Nanobody mutations against a DnaJ-like protein

The target is a DnaJ-like protein from Pseudomonadota, possibly a single domain of it: MERMHTHYDNLKVARDAPPEVIRAAYKSLAHKYHPDRNQSNPDAARIMSLINIAYEELSDPVKRKLHDEWIRGQEKLQHMHPPEDVTSRIIPTVSQRM

The starting nanobody, numbered sequentially like the target, is: QVKLQQSGGGLVQPGGSLRLSCAASESISLPYTMGWYRQAPGNQRELVATITSNGDINYADSVKGRFTISRDNAKNTVYLQMNNLEPGDTAVYYCNLEIQFVFSPSYDYWGQGTQVTVSS

Predicted complex (target, then binder):
């Protein structure tokens, strides 16, 4: 079963992680990518935005439940359409705006 | 795999209006950016307008005040309202969806394109 990327992956936590683990992961990543420590890293602002969104979604029990339901729906569709070969899963080019 | 279905477009006189639509085949519970790019013959593809899942909007300078991007979350659809069209707006318009990740490459999806022609 191929694993889809979720908000949990953006915080490097398990999908069943307790709230205190989610918060600790968020604090660690926010510290690592803080603008004060990343003045020469052009991706830091983008990364901070993504981890902030992931934390906002996973730290609220209602939003977390909705995200978990969405994940279950997506994985159910994957079972109805069995995994294809590698070529059908090629991710488009790394994000370069055209 | 997300599919983008575009609709709208066509031929209009200068000063006219058109509305483009782009429907995603499924809802997305991840951070994303949807938007419109355009390409005229002999030119590079250029950004027109984008809207993020958080509602942040960006426009190219050449269309500010004339074009409006909006989103209907219930339909997984973004719209581009194009007013006061000029011959320079003539191009193929492409819908784009980008899903960004911290520890993985972005996913990038493109619609089929729709022709907009503004005759002088």
């Amino acid at each position: 079963m191929e694993r889809m990327h979720t908000h949990y992956d953006n915080l490097k936590v398990a999908r069943d992680a307790p709230p205190e683990v989610i918060r600790a992961a968020y604090k660690s990543l926010a510290h690592k990518y803080h603008p004060d420590r990343n003045q020469s890293n052009p991706d830091a602002a983008r990364i901070m935005s993504l981890i902030n969104i992931a934390y906002e979604e996973l730290s609220d029990p209602v939003k977390r439940k909705l995200h978990d339901e969405w994940i279950r729906g997506q994985e159910k569709l994957q079972h109805m359409h069995p995994p294809e070969d590698v070529t059908s899963r090629i991710i488009p080019t790394v994000s370069q705006r055209m | 795999q997300v599919k983008l279905q575009q609709s709208g477009g066509g031929l209009v006189q200068p000063g006219g209006s058109l509305r483009l639509s782009c429907a995603a085949s499924e809802s997305i519970s991840l951070p994303y950016t949807m938007g419109w790019y355009r390409q005229a013959p002999g030119n590079q593809r250029e950004l027109v307008a984008t809207i993020t899942s958080n509602g942040d909007i960006n426009y190219a300078d050449s269309v500010k005040g004339r074009f409006t991007i909006s989103r209907d979350n219930a339909k997984n659809t973004v719209y581009l309202q194009m007013n006061n069209l000029e011959p320079g707006d003539t191009a193929v318009y492409y819908c784009n969806l980008e899903i960004q990740f911290v520890f993985s490459p972005s996913y990038d999806y493109w619609g089929q394109g729709t022709q907009v022609t503004v005759s002088s």

All structures and changes in binding described here are computed, not measured.

Is the nanobody predicted to bind worse after P31W/N54E than the starting design, our first baseline? Yes, far worse. In the baseline, CDR1 Pro31 nestles against the target's His7, Leu50 and Ile53, while CDR2 Asn54 grazes Ile53. The variant cannot be placed reliably on the target. Tryptophan may be too bulky for the proline's spot, or glutamate may be repelled by the target's nearby Glu56.

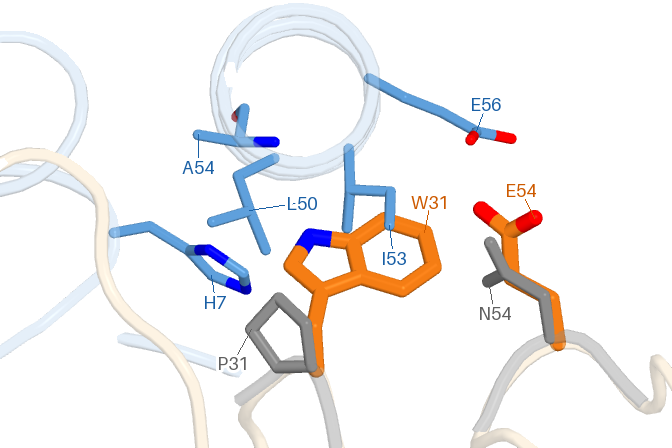
P31W/N54E is laid onto the earlier pose, with old side chains in gray, new ones in orange and target residues, including His7, Leu50, Ile53 and Glu56, in blue. These views use one predicted model apiece and draw its polar contacts as dashes; the text counts only contacts that most of the models share.

If only variants with improved predicted binding are worth making, does L30R/N54D qualify? It doesn't; predicted binding falls sharply. CDR1 Leu30 normally lies against the target's Thr6, His7 and Trp70, and no dependable binding arrangement emerges for the variant. Arginine brings charge to a largely aromatic patch, and aspartate again puts an acid near the target's Glu56. Either could be responsible.

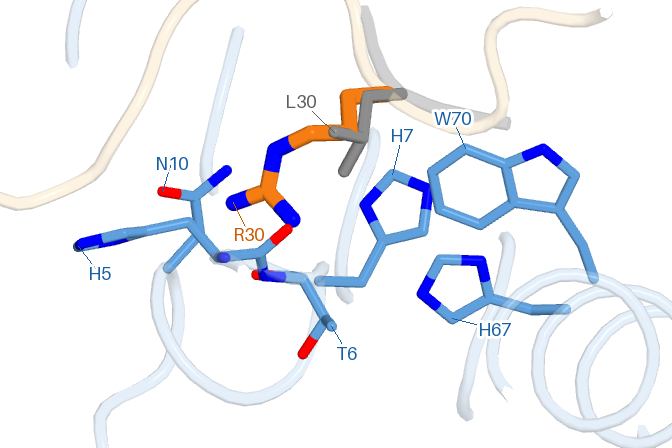
L30R is laid onto the earlier pose beside the target's Thr6, His7 and Trp70.

Is F101N/F103N a stronger binder in the model? No, it is much weaker. In the baseline's CDR3, Phe101 rests on the target's His5 and makes a backbone hydrogen bond to Arg46, while Phe103 covers Asn10 and Lys12. With two asparagines, the model finds no convincing complex, probably because small amides cannot replace the rings' broad nonpolar surfaces.

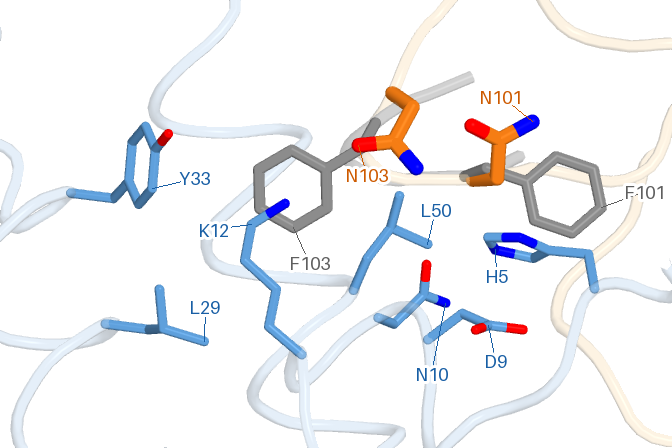
F101N/F103N is shown with the target's His5, Asn10, Lys12, Leu29 and Tyr33.

Does Q100E/Y107I leave predicted binding worse than the baseline's? Yes, it is worse. CDR3 Gln100 leans on the target's Arg46, and Tyr107 only brushes His5. A glutamate might seem a natural partner for arginine, but the variant's placement is too uncertain to show any such pairing. Charge may be unwelcome so near the target's Leu50, though the tyrosine's loss could also matter.

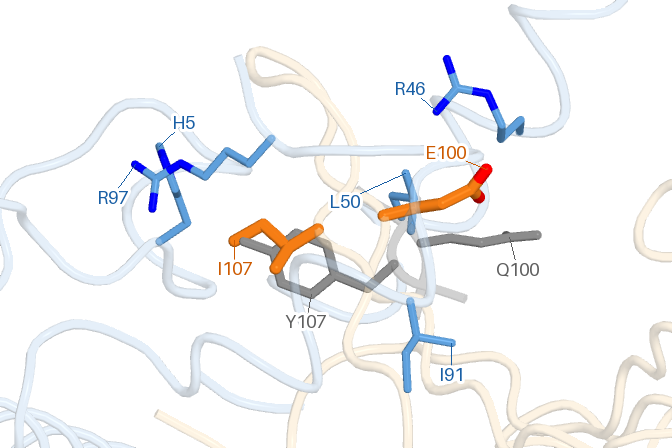
Q100E/Y107I is shown with the target's His5, Arg46 and Leu50.

Does N54R/S106P earn a place by raising predicted binding? It does, and it becomes the baseline. Where Asn54 hardly reached the target, Arg54 lies along Ile53 and forms a salt bridge with Glu56. In CDR3, Ser106 had a faint contact with the target's Ile91, and Pro106 has no lasting one. The nanobody shifts, and its Asp108 leaves the target's Pro92. Arginine's long stem and positive tip offer the likeliest explanation, although proline may help by stiffening the loop.

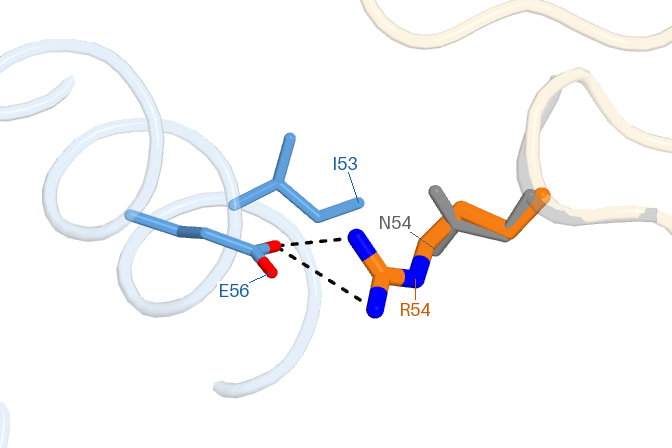
N54R is shown with the target's Ile53 and Glu56.

Is R54G/Q100N expected to bind more strongly? No, far more weakly, and with no trustworthy position on the target. Glycine removes the side chain that reached the target's Ile53 and Glu56. Asparagine is shorter than Gln100, which in this baseline touches the target's Arg46 and Leu50. Both mutations plausibly cost contact.

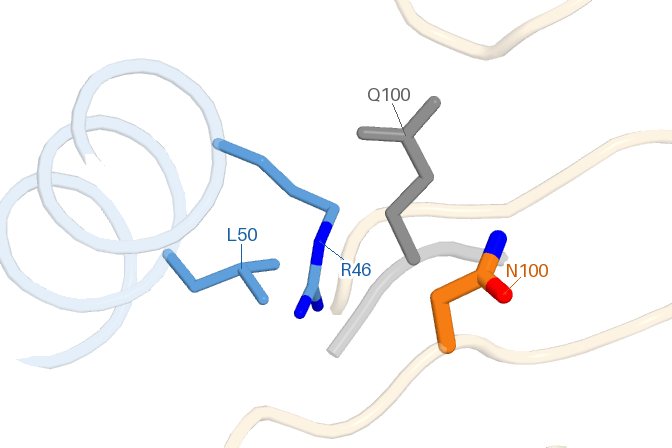
Q100N is shown with the target's Arg46 and Leu50.

Is modelled binding worse after Q100L/S104K? No, it is better, and both mutations are carried forward. As the complex adjusts, Leu100 gives up glutamine's contact with the target's Arg46 but keeps Leu50, a good hydrophobic match. Also in CDR3, Lys104 retains serine's contact with the target's His5 and adds a salt bridge to Glu2. Either change could supply the gain.

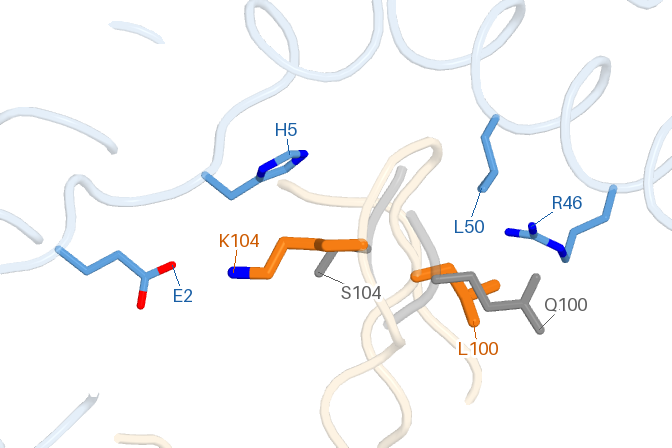
Q100L/S104K is shown with the target's Glu2, His5, Arg46 and Leu50.

If the test is better predicted binding, does V102L/Y107M pass? It doesn't; the predicted drop is large. CDR3 Val102 makes a backbone hydrogen bond to the target's Asn10 and fits against Asn10, Leu50 and Ile51. Leucine keeps all this and adds Ile47, while neither Tyr107 nor Met107 stays in touch with the target. The contacts do not explain the drop, though the nanobody does move, perhaps because leucine overfills a snug space.

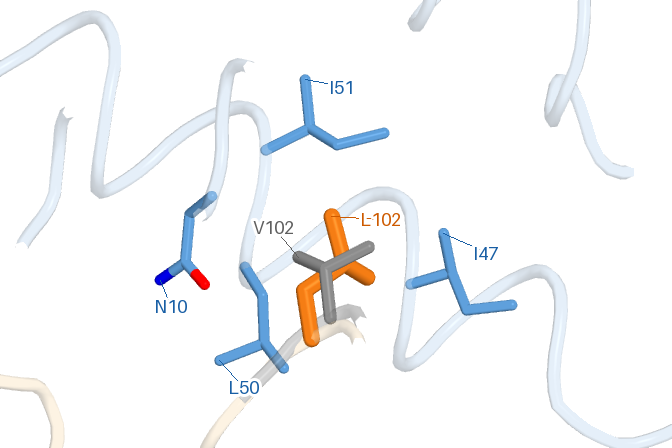
V102L is shown with the target's Asn10, Ile47, Leu50 and Ile51.

Does R54Y/L100I make a stronger predicted binder? No, a much weaker one. Tyr54 still meets the target's Ile53 but cannot make arginine's salt bridge to Glu56. Ile100 keeps the target's Leu50 and picks up Arg46, yet the binder shifts and its Phe101 loses the backbone hydrogen bond to Arg46. The missing charge pair is a likely cause, and isoleucine's branching may also disturb CDR3.

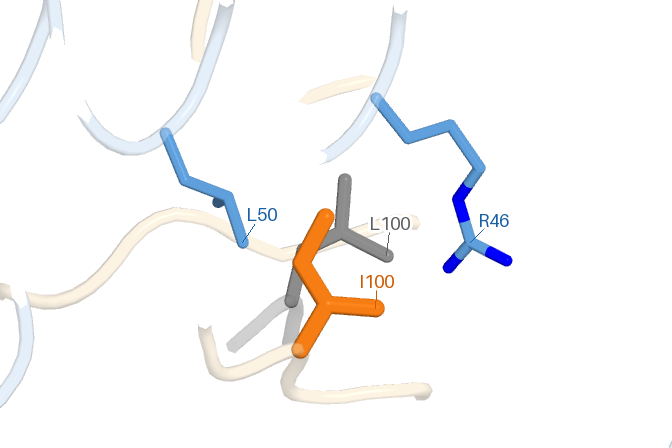
L100I is shown with the target's Arg46 and Leu50.

Would E26A/L100F be expected to bind worse than the baseline? No, about the same, so the baseline stays. In CDR1, Glu26 hydrogen-bonds to the target's Gln74, which alanine only skims. Phe100 takes leucine's place against the target's Leu50, with some repositioning of the nanobody. The hydrogen bond seems dispensable and the ring tolerated, unless their effects cancel.

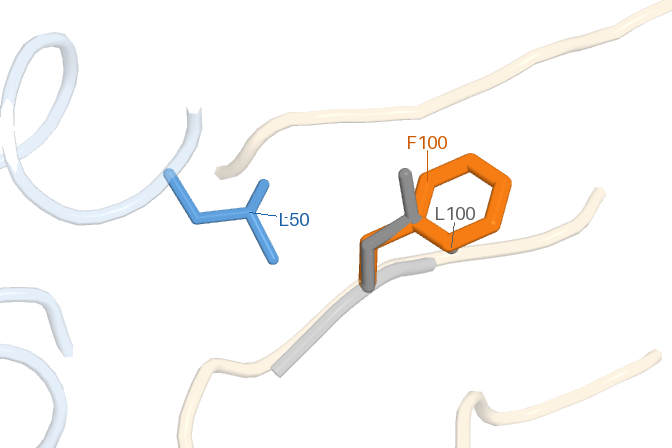
L100F is shown with the target's Leu50.

With room only for predicted improvements, does P31T/D56S qualify? It qualifies; predicted binding rises, making this the new baseline. Of proline's partners on the target, His7, Leu50 and Ile53, Thr31 keeps just Leu50. The binder settles differently, and its Ser29 loses a backbone hydrogen bond to His7. At CDR2 position 56, neither aspartate nor serine engages the target consistently. These contacts do not account for the gain, which might come from a freer CDR1 or from shedding a negative charge.

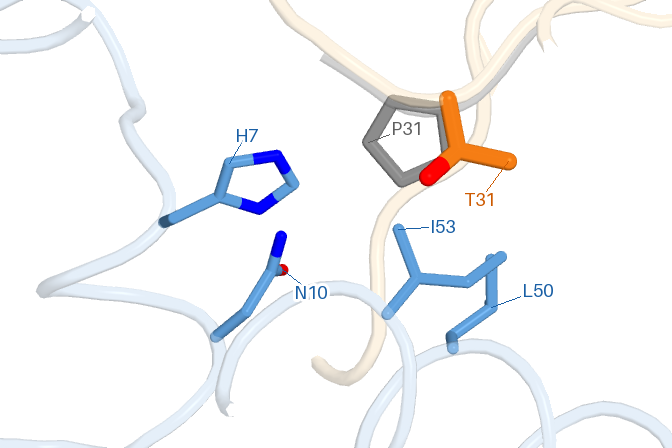
P31T is shown with the target's His7, Asn10, Leu50 and Ile53.

Is T31P/Y107E stronger by prediction? No, it is modelled to bind about as well, and is not kept. Proline recovers the target's His7 and Ile53 alongside Leu50, and the binder's Ser29 regains its backbone bond to His7. Glu107 loses tyrosine's glancing contact with the target's Ile90. The restored contacts bring no net benefit in this pairing.

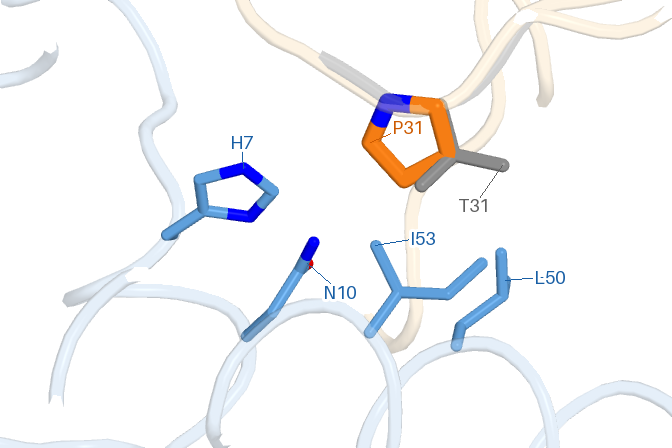
T31P is shown with the target's His7, Asn10, Leu50 and Ile53.

Is predicted binding worse after T31P/T52S? Yes, it is worse. Proline restores the same contacts with the target's His7 and Ile53, and the binder's Ser29 bond returns too. CDR2 position 52 has no persistent target contact as threonine or serine, so the interface offers no explanation. Thr52 may support the loop's shape, but proline's own effect is unresolved because each reversion comes with another mutation.

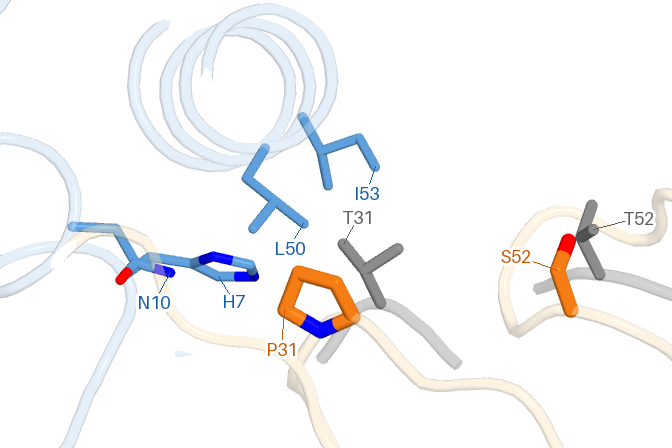
T31P/T52S is shown with the target's His7, Asn10, Leu50 and Ile53.

Does F101S/F103Q make the cut for improved predicted binding? It doesn't; predicted binding drops steeply, and the model cannot settle on a complex. In this baseline, Phe101 rests on the target's His5, and Phe103 spans Asn10, Lys12, Leu29 and Tyr33. As with the asparagines, polar replacements probably leave too much of that surface uncovered, though neither ring is tested alone.

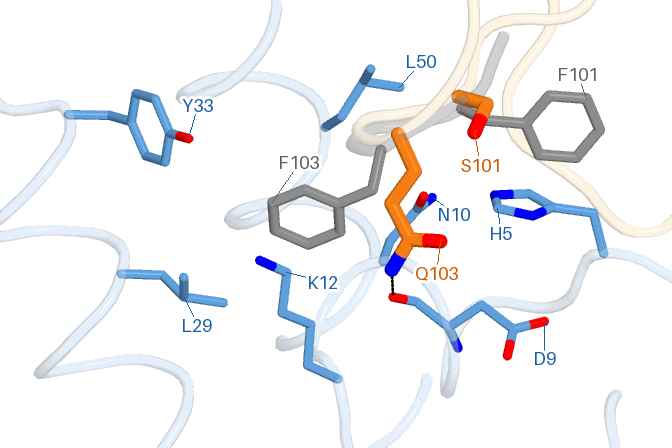
F101S/F103Q is shown with the target's His5, Asn10, Lys12, Leu29 and Tyr33.

Is the T31S/L100N variant predicted to be stronger? No, weaker. Thr31 and Leu100 both press against the target's Leu50. In the rearranged complex, Ser31 makes only light contact with the target's His7, Leu50 and Ile53, while Asn100 still meets Leu50 but with a polar amide. Both changes remove nonpolar surface beside the same leucine, which may explain the loss.

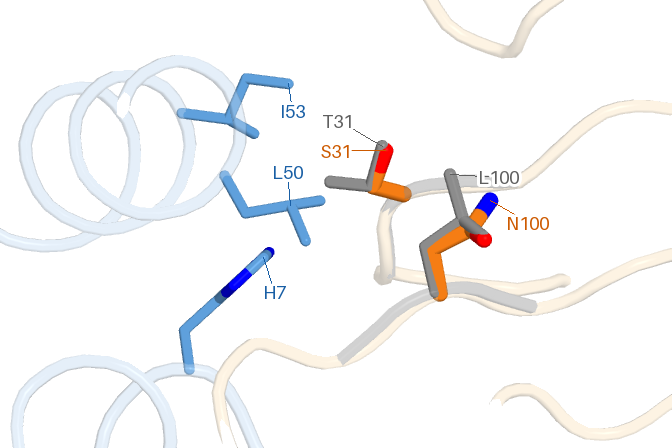
T31S/L100N is shown with the target's His7, Leu50 and Ile53.

Does the model make F101H/Y107F a worse binder than the baseline? Yes, it does. His101 keeps phenylalanine's contact with the target's His5 and makes a backbone hydrogen bond to Arg46 that the present baseline lacks. Position 107 trades a marginal contact with the target's Ile90 for one with Glu2. The contacts alone do not explain the decline, but position 101 may prefer a less polar ring.

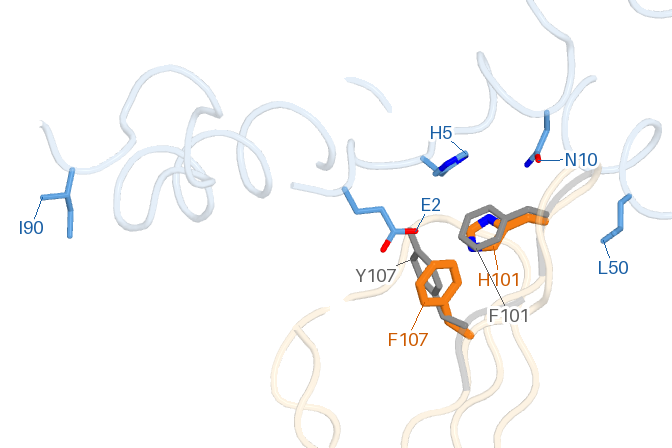
F101H/Y107F is shown with the target's Glu2, His5 and Ile90.

If only a predicted gain counts, does I28T/D108S qualify? It doesn't; predicted binding is flat. CDR1 Thr28 sits more fully against the target's Trp70 than isoleucine did, and CDR3 position 108 has no sustained target contact either way. As the binder shifts, its Ser29 swaps a backbone hydrogen bond to the target's His67 for one to His7, while nestling against His67. The exchanges appear to balance.

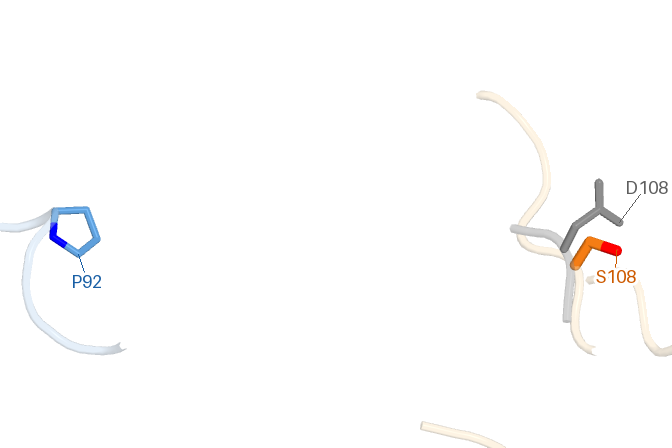
D108S is shown with the target's Pro92.

Is L30W/F103I a stronger predicted binder? No, it is far weaker, with no credible bound structure. Tryptophan may crowd the space that Leu30 fills among the target's Thr6, His7 and Trp70. Isoleucine may lack Phe103's reach across the target's Asn10, Lys12, Leu29 and Tyr33. Both replacements are hydrophobic, which suggests that shape matters at one or both positions.

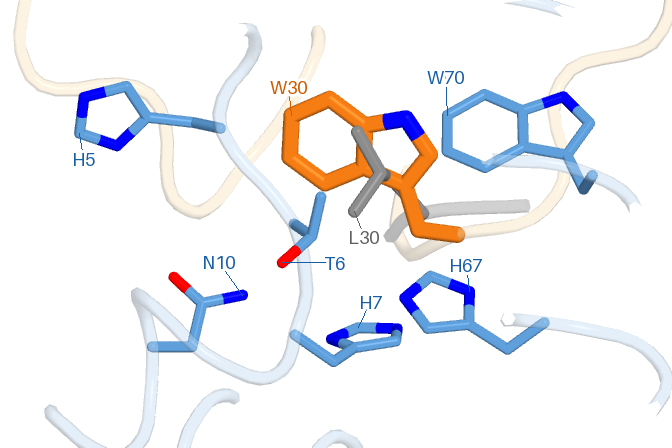
L30W is laid onto the earlier pose beside the target's Thr6, His7 and Trp70.

The best design overall carries P31T/N54R/D56S/Q100L/S104K/S106P. It has a confidently modelled interface and is predicted to bind far better than the starting nanobody.

Its sequence is: QVKLQQSGGGLVQPGGSLRLSCAASESISLTYTMGWYRQAPGNQRELVATITSRGSINYADSVKGRFTISRDNAKNTVYLQMNNLEPGDTAVYYCNLEILFVFKPPYDYWGQGTQVTVSS

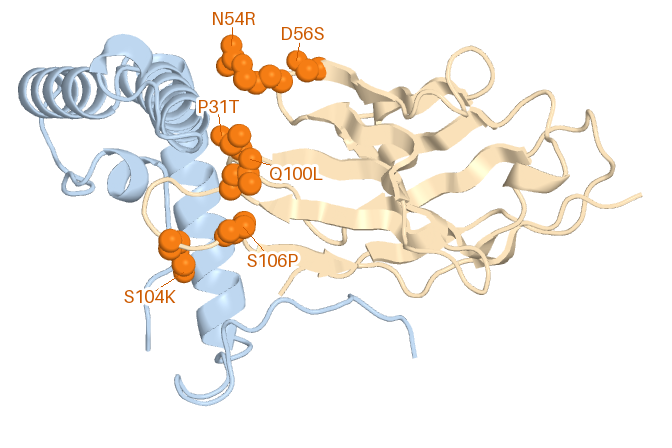
The whole final complex is shown with the target in pale blue, the binder in pale orange and the side chains that differ from the start as orange spheres.

What does this target want from a binder? The predictions favor nonpolar cover for its helical surface around Leu50, supplied by the binder's Thr31, Val102 and a leucine, or perhaps phenylalanine, at 100. Val102 also makes a backbone hydrogen bond to the target's Asn10. They favor phenylalanines at binder positions 101 and 103, the first against the target's His5 and the second across Asn10, Lys12, Leu29 and Tyr33. In CDR1, Leu30 fits among the target's Thr6, His7 and Trp70, while Ser27 and Ser29 hydrogen-bond to Trp70 and His67, respectively. In CDR2, the preference is for Arg54, which lies along the target's Ile53 and pairs with Glu56. The binder's Lys104 touches His5, but its salt bridge to the target's Glu2 does not persist in the final model.

Because all mutations come in pairs, these preferences are inferences. The predictions argue against polar replacements for the binder's two phenylalanines, larger residues at 30, 31 or 102, asparagine or glutamate at 100, and an acid or any loss of positive charge at 54. They also caution against choosing a variant simply because it touches more of the target.